Designing a minibinder for the abasic site processing protein of Tissierellia

The starting design is an 80-residue minibinder that meets its target, the abasic site processing protein from Tissierellia, mainly through its second helix and a stretch of strands and loops. All structures and binding outcomes here are computed, not measured.

Target sequence: MCGRYYMDIDDKEIKKIADEAENIIYPEYKNGEIFPSNVAPILIHDREDTRPILAKWGFPKWDGKGIIINARMESVHERQMFKNLASTNRCIVPASYYFEWKNEKTFKTKYMIKNPDSILYMAGLYSVVRHKDRQLSLFDDNDTDIYYTIITKNAHPSLNYIHSRMPLIFDKQYVDDYLSGKNIKELLETVKDNYVSAAVK

Starting binder: MSEREEQERRFRAFLRRAAESARAAGYDDDFRPSLIEEALYYLRRGDFAPGSTAPIVVNIENDELTFDRDGNLLSIKPED

Folding the sequences together gives this model.
């Protein structure tokens, strides 16, 4: 499961995406470490163009008990919450690297995982939700929210020693194919095991 | 104390105890921003009012942690 990633705005490509993100709903975005519920840039297709927008990480659960930060690729076309979004509401979550935790006996080791040659283009789904009768809130005055979730798959053999799951990540040249609705199982044939990992504090 | 102020007081008390509970369960302190941001979802719904008892569910690292309203850890569901 991907539950943390990093946006390094010193990376020119990350900075360009972040600076160009449309501020339709959210006035600010998070950079550095991105946590569940943070607002961050995502890439979407809008009228045949790829455009960055700001969105909030995690879909509210229908029972009100938490948020859904990942969607499993193996069931994304079957699950009621995701199946329509998988056709019409695809996004890319850009990152410099992501974090994963390896279970040890009595503690966890945090690992940083990156592609040495490029930023990460993590596959995701997004949803636009209009709230009709929002209760009074300390921090939430928006009538509309945009949420995203990150698609996961079985980890590559080189990463499996850390955790059995990883984000679904595409090379830059396949981002538009994914966003335009190309079959994910077909696109999986383009996915490479070209990551490096390091334990971090 | 207004309703809003009481909910905010209970929210801050929850955060303190939940952080202690998660740390005791072996989670690193760098989870605190995630705990805060996800618990804000509940605060915005008014779920920290007196008498509210529904559990609070937070994603920390690879796991889904469930807390009671006082911040005690009830369960851990690992991601498979």
């Amino acid at each position: 499961m991907c539950g943390r990633y990093y946006m390094d705005i010193d990376d020119k490509e990350i900075k360009k995406i972040a600076d160009e993100a449309e501020n339709i709903i959210y006035p600010e975005y998070k950079n550095g470490e991105i946590f569940p519920s943070n607002v961050a840039p995502i890439l979407i297709h809008d009228r045949e163009d790829t455009r960055p927008i700001l969105a909030k990480w995690g879909f509210p659960k229908w029972d009100g008990k938490g948020i859904i930060i990942n969607a499993r690729m193996e069931s994304v076309h079957e699950r009621q919450m995701f199946k329509n979004l998988a056709s019409t509401n695809r996004c890319i979550v850009p990152a410099s690297y992501y974090f994963e935790w390896k279970n040890e006996k009595t503690f966890k080791t945090k690992y940083m995982i990156k592609n040495p040659d490029s930023i990460l283009y993590m596959a995701g789904l997004y949803s636009v939700v209009r709230h009709k009768d929002r209760q009074l809130s300390l921090f939430d005055d928006n009538d509309t929210d945009i949420y995203y979730t990150i698609i996961t798959k079985n980890a590559h053999p080189s990463l499996n020693y850390i955790h059995s799951r990883m984000p679904l990540i595409f090379d830059k040249q396949y981002v538009d194919d994914y966003l335009s609705g190309k079959n994910i199982k077909e696109l999986l044939e383009t996915v490479k095991d070209n990551y490096v990992s390091a334990a971090v504090k | 104390m207004s309703e809003r102020e009481e909910q905010e007081r209970r929210f801050r008390a929850f955060l303190r105890r939940a952080a202690e509970s998660a740390r005791a369960a072996g989670y690193d302190d760098d989870f605190r921003p995630s705990l805060i941001e996800e618990a804000l979802y509940y605060l915005r719904r008014g779920d920290f009012a007196p008498g509210s008892t529904a559990p609070i569910v937070v994603n920390i690292e690879n796991d889904e942690l469930t807390f009671d309203r006082d911040g005690n850890l009830l369960s851990i569901k690992p991601e498979d």

The binder's second helix runs from a salt bridge with the target's R4 and K110, past target F35 and P36, to target G64, G66 and F139. The binder's first strand lies against target K65 and I69, and the following loop meets target W101. Each variant mutates the baseline, meaning the best binder so far.

1. Q: Binder R45, in the second helix, rests against target G64 and hydrogen-bonds to its backbone. What does R to E at position 45 do? A: It comes out behind in the prediction, and the baseline stays. The variant has no reliable placement on the target. Glutamate is shorter and cannot donate a hydrogen bond as arginine does, which may cost it the hold on that backbone.

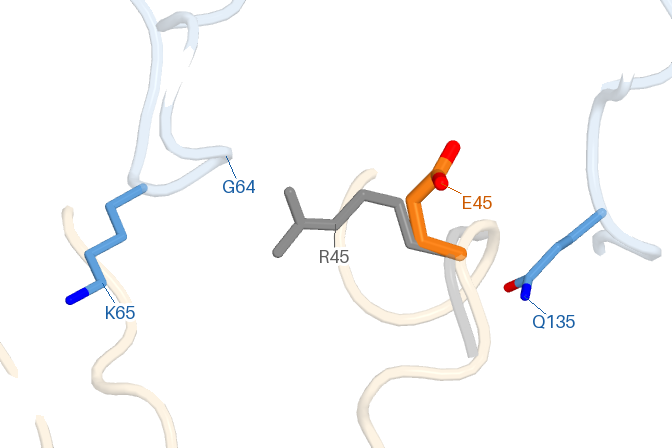
R to E at position 45, overlaid on the baseline pose near target G64 and K65, with the old side chain gray, the new one orange and target residues blue. Throughout, dashed lines are the polar contacts of just the one model drawn; the text counts only contacts that most of the models share.

2. Q: Binder loop residue N62 touches target W101 and hydrogen-bonds to its backbone. How does N to S at position 62 fare? A: This is a predicted loss and is not kept. The binding pose becomes uncertain. Serine is also polar, but probably too short to replace the amide.

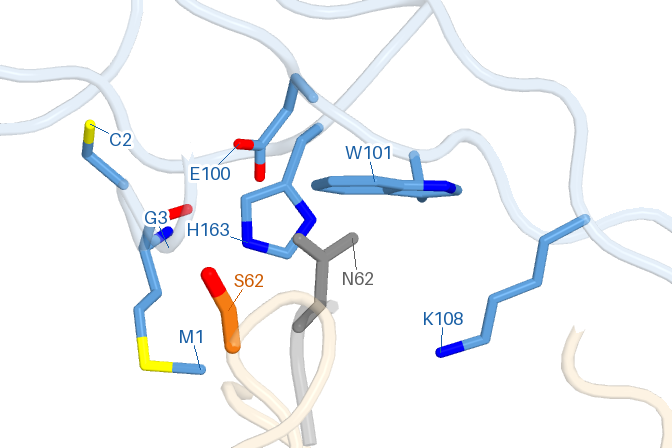
N to S at position 62, overlaid on the baseline pose near target E100, W101 and H163.

3. Q: In the same loop, binder E61 lies against target W101. What follows from E to M at position 61? A: A large predicted gain makes this the new baseline. M61 packs against both W101 and target K108, with a backbone hydrogen bond to K108, while binder D30 gains packing with target K110. An uncharged, flexible side chain plausibly suits the tryptophan ring and the lysine's hydrocarbon stem better than a carboxylate does.

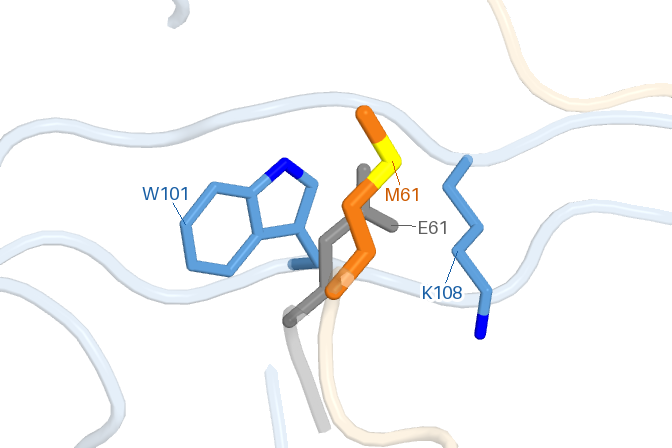
E to M at position 61, beside target W101 and K108.

4. Q: Binder L43, in the second helix, contacts target F139. What about L to W at position 43? A: The prediction is about level, so leucine stays. W43 only grazes F139, and the binder's first helix loses contacts that E3, R4 and E8 make with target L138 and F139 in the baseline. The bigger ring adds no evident packing, though the contacts do not explain why those losses cost so little.

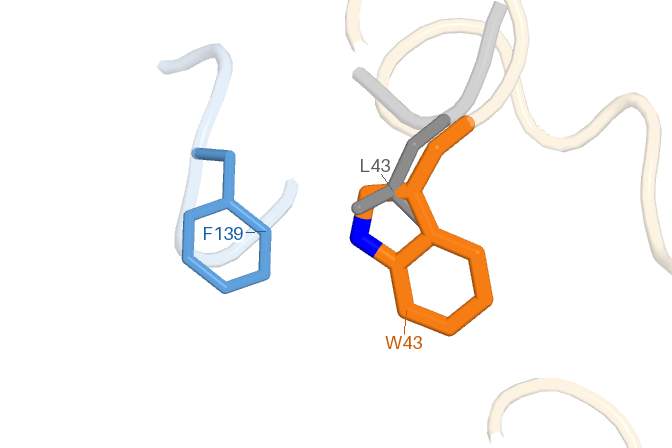
L to W at position 43, beside target F139.

5. Q: Binder E20, in the first helix, has no stable target contact, while S34, in the second, hydrogen-bonds to target R4 and touches target F35. What happens with E to A at position 20 plus S to D at position 34? A: The pair comes out ahead in the prediction, and both mutations join the baseline. A20 also makes no lasting contact, while D34 forms a salt bridge with target R4 and still touches F35. The charge pairing is a plausible cause, but the two mutations are not separated here.

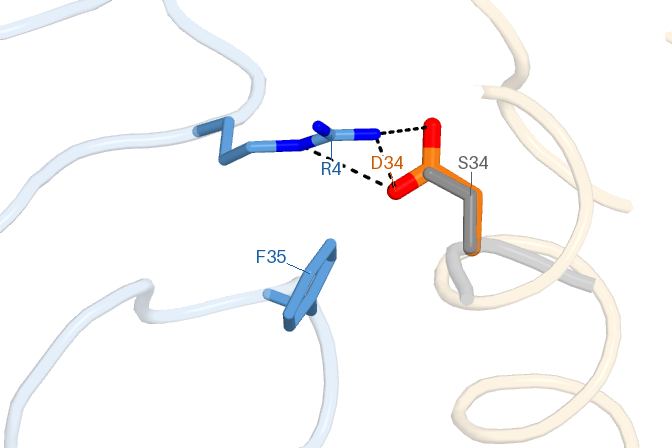
S to D at position 34, beside target R4 and F35.

6. Q: Binder R45 holds the target's G64 backbone, and E79, in the terminal loop, packs against target M1 and hydrogen-bonds to its backbone and to target H163. How do R to H at position 45 and E to I at position 79 fare together? A: They come out far behind in the prediction and are dropped. H45 leaves G64 and merely brushes target S137, and I79 keeps only the packing with M1. Binder Y41 gains a contact with target S37. Both mutated sites give up hydrogen bonds, so either could be responsible.

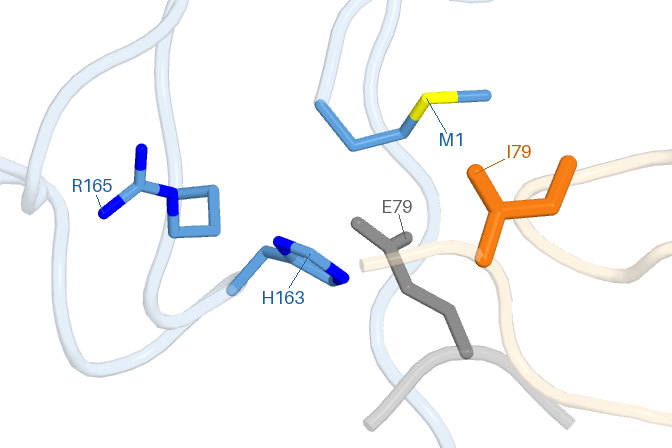
E to I at position 79, beside target M1, H163 and R165.

7. Q: Binder P33, in the second helix, touches target F35, and M61 sits against target W101 and K108. What comes of P to A at position 33 with M to A at position 61? A: The result is a predicted loss, and neither is kept. Both alanines retain the old contacts, and binder Y41 picks up target S37. Binder D30 loses a backbone hydrogen bond with target R4, though it also moves away from the like-charged target E33. Smaller side chains may bury less surface, but the blame cannot be assigned to one.

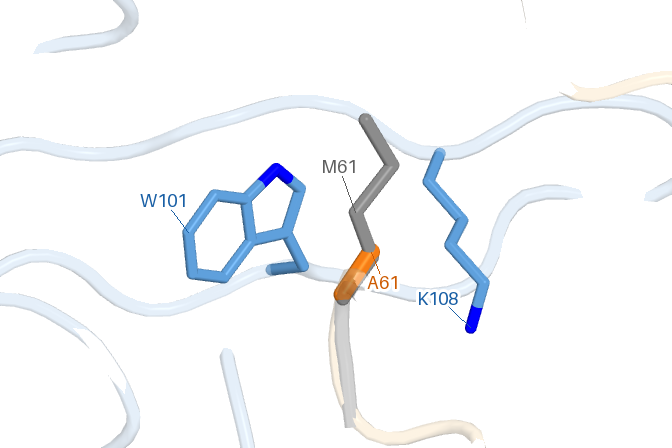
M to A at position 61, beside target W101 and K108.

8. Q: Binder D34 pairs with target R4 and touches F35, while binder R45 bonds to the target's G64 backbone. What is the effect of D to K at position 34 with R to V at position 45? A: The predicted loss is large, and the baseline stands. No dependable pose emerges. Lysine would put a positive charge beside target R4, and valine cannot make arginine's hydrogen bond; either or both may matter.

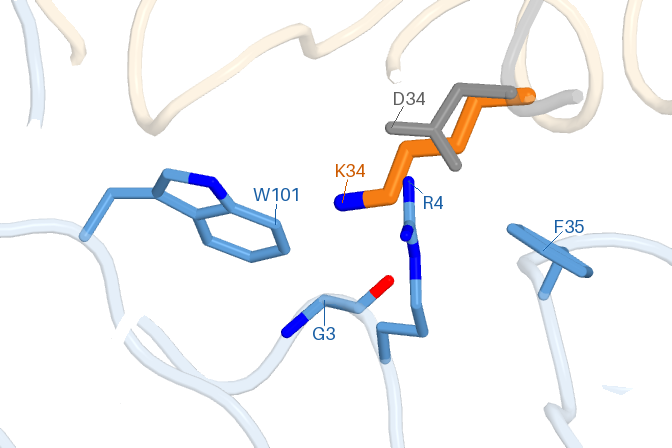
D to K at position 34, overlaid on the baseline pose near target R4 and F35.

9. Q: Binder E8, in the first helix, touches target F139, and Y41, in the second, packs against target I67. What about E to K at position 8 with Y to N at position 41? A: This variant comes out behind in the prediction and is set aside. K8 still touches F139, but binder E3, R4 and Q7 lose their contacts with target L138 and F139. N41 trades I67 for a hydrogen bond to target S37. Binder Y27 gains packing with target K108, and binder R44 nears the like-charged target K56. Losing the aromatic packing may hurt, though neither mutation is isolated.

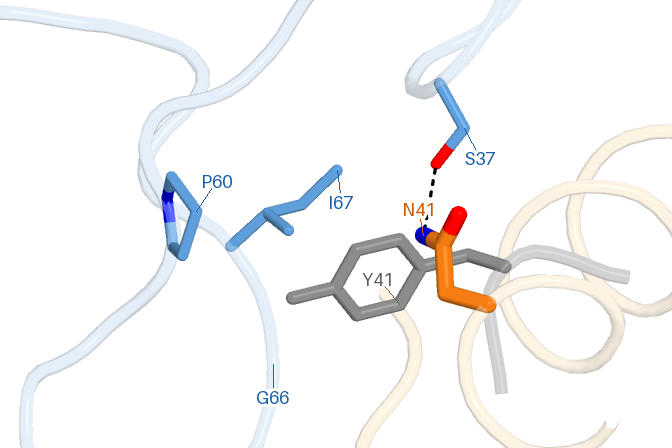
Y to N at position 41, beside target S37 and I67.

10. Q: In the current baseline, binder N62 hydrogen-bonds to target E100 and the W101 backbone, and packs against target H163. What does N to G at position 62 do? A: It falls far behind in the prediction, so asparagine stays. G62 has only a glancing contact with target M1, although binder E79 gains packing with H163. Together with the serine result, this suggests that the site needs the amide's reach and hydrogen bonding.

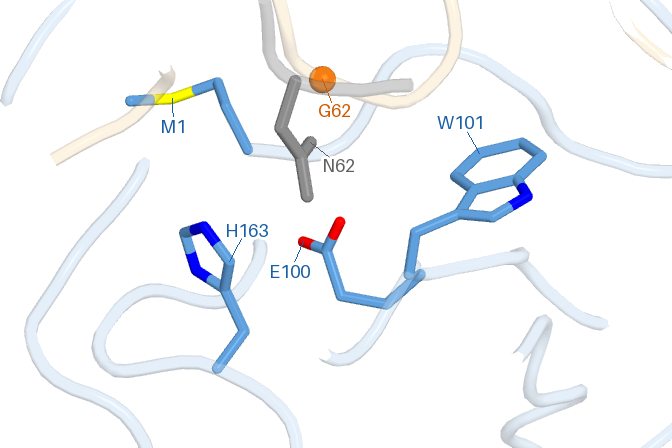
N to G at position 62, beside target M1, E100, W101 and H163.

11. Q: Binder D34 has a salt bridge with target R4 and a contact with target F35. How does D to A at position 34 fare? A: It gives a predicted loss and is not adopted. A34 still touches F35, but the salt bridge is gone. Since nothing else is mutated, this supports a real contribution from the charge pair in the model.

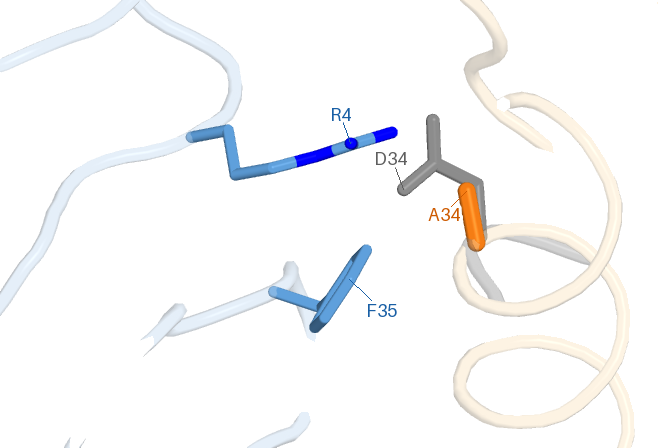
D to A at position 34, beside target R4 and F35.

12. Q: Binder D30, early in the second helix, forms salt bridges with target R4 and K110, packs against K110 and has a backbone hydrogen bond with R4, while lying near the like-charged target E33. What follows from D to I at position 30? A: A large predicted loss leaves the baseline unchanged. The model cannot place this variant with confidence. Isoleucine cannot pair with either positive residue, which probably outweighs any relief of repulsion from E33.

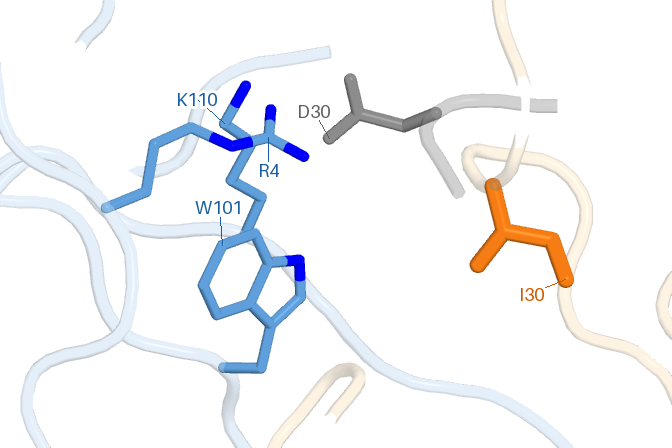
D to I at position 30, overlaid on the baseline pose near target R4 and K110.

13. Q: Binder E38, midway along the second helix, rests on target P36. What does E to Q at position 38 do? A: It comes out ahead in the prediction and becomes the baseline. Q38 rests on the same proline, so the contacts do not explain the gain. A neutral amide may be easier than a charge to tuck against a nonpolar ring.

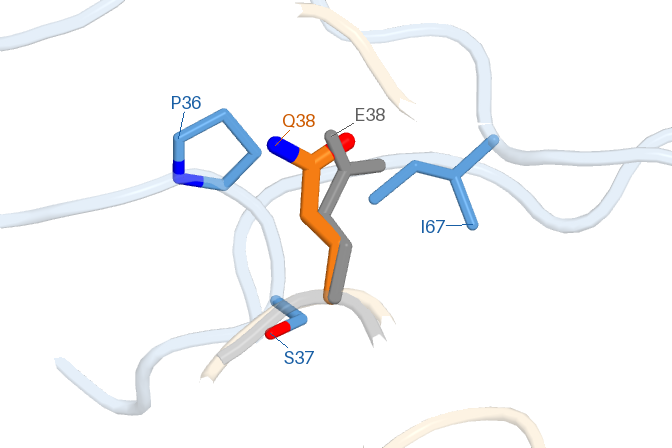
E to Q at position 38, beside target P36, S37 and I67.

14. Q: Binder V57, in the first strand, lies against target K65. What about V to L at position 57? A: Leucine brings a predicted loss, and valine stays. L57 still packs against K65, leaving no contact change to account for the result. Valine's stronger preference for strands is one possible factor.

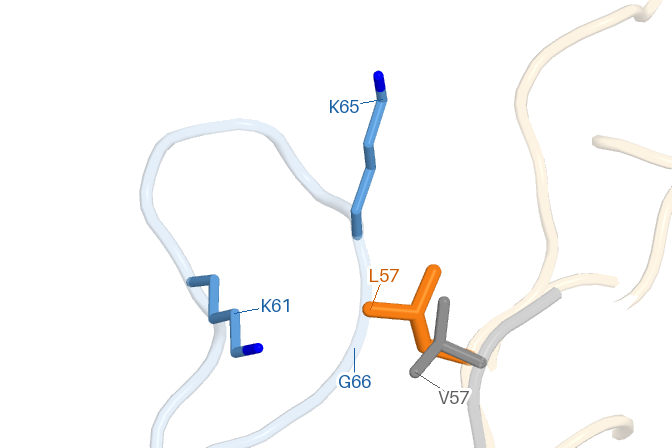
V to L at position 57, beside target K61, K65 and G66.

15. Q: Binder E37, in the second helix, packs against target F35, hydrogen-bonds to target N38 and has a backbone hydrogen bond with target S37. How does E to G at position 37 fare? A: It comes out behind in the prediction and is dropped. G37 keeps only the bond with S37. Binder D34 loses target F35, and binder N59 trades packing on target I69 for a hydrogen bond to the target's I67 backbone. The missing side chain likely matters, and glycine may also loosen the helix.

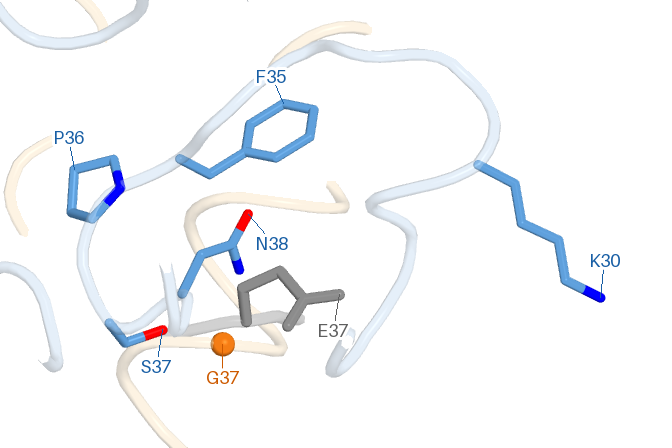
E to G at position 37, beside target F35, S37 and N38.

16. Q: Binder R44, late in the second helix, packs against target F139 and has a backbone hydrogen bond with target S137. What happens with R to F at position 44? A: The predicted loss is large, so arginine stays. F44 retains both interactions, which therefore do not explain the drop. Arginine's positive charge may suit this loop, which also carries target D140.

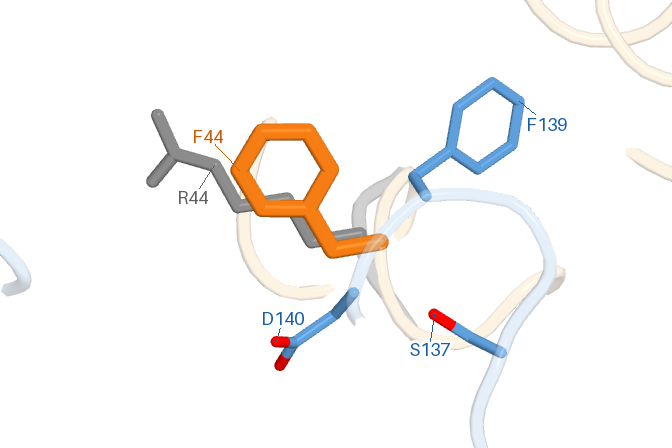
R to F at position 44, beside target S137, F139 and D140.

17. Q: With binder R44 again starting against target S137 and F139, what does R to I at position 44 do? A: It too comes out far behind in the prediction and is discarded. This time the pose itself is in doubt. Both hydrophobic replacements fare poorly, suggesting that arginine's charge or long reach matters beyond simply covering F139.

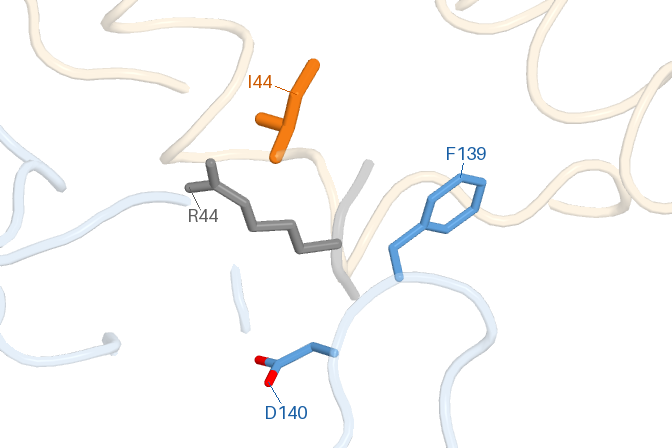
R to I at position 44, overlaid on the baseline pose near target F139 and D140.

18. Q: Binder L43 touches target F139, and binder V57 touches target K65. What comes of L to W at position 43 with V to E at position 57? A: The prediction is essentially unchanged, and the baseline stays. W43 again hardly meets F139, and binder E3, R4 and Q7 lose target L138 and F139, while binder Y41 gains target S37. E57 forms a salt bridge with target K61, makes a backbone-to-backbone hydrogen bond with K65 and packs against K65 and G66, but sits near the like-charged target D63. Since W43 alone is also level, glutamate seems tolerated, its new bonds perhaps offset by repulsion.

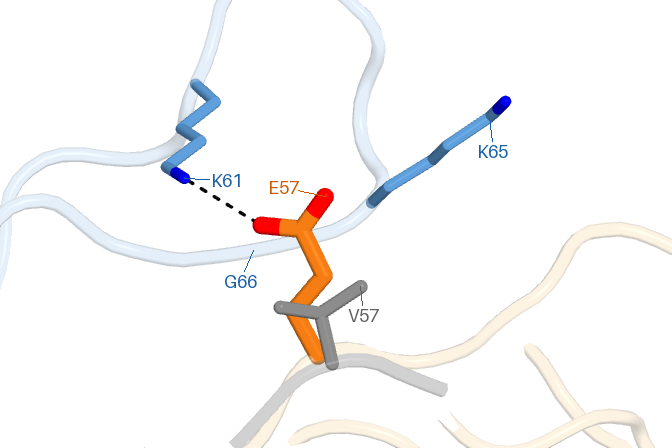
V to E at position 57, beside target K61, K65 and G66.

The best design overall is variant 13, which carries E to A at position 20, S to D at position 34, E to Q at position 38 and E to M at position 61. It comes out far ahead of the start in the prediction, with a confidently modelled interface.

Final binder: MSEREEQERRFRAFLRRAAASARAAGYDDDFRPDLIEQALYYLRRGDFAPGSTAPIVVNIMNDELTFDRDGNLLSIKPED

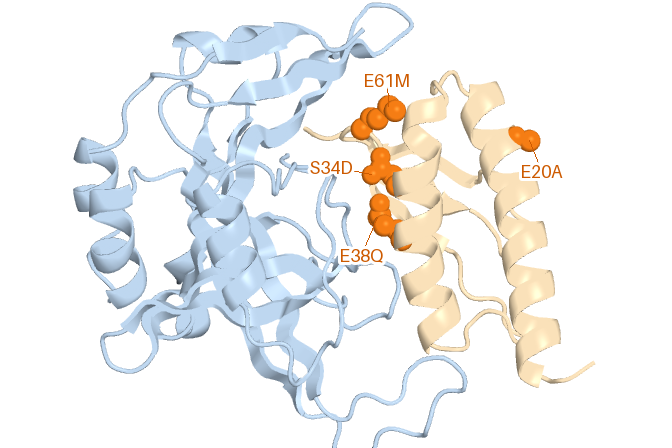
The whole final complex, with the target pale blue, the binder pale orange and side chains that differ from the start as orange spheres.

What does this target want from a binder? The predictions favor acidic side chains at binder positions 30 and 34, facing target R4 and, for position 30, K110. They favor glutamate at 37 to reach target F35 and N38, and neutral glutamine over glutamate at 38, against target P36. Further along the helix, they favor arginine at 44, beside target F139, and at 45, on the target's G64 backbone. In the binder's loop, they favor methionine at 61 against target W101 and K108, and asparagine at 62 to bond with target E100 and W101. Binder Y41 and E79 also look worth keeping, though they are mutated only in pairs.

The predictions argue against hydrophobic replacements at binder positions 30 and 44, charge reversal at 45, leucine at 57, and shortening the hydrogen-bonding side chains at 34, 37 and 62. Extra bulk at 43 brings no predicted gain, and neither do the additional contacts of glutamate at 57.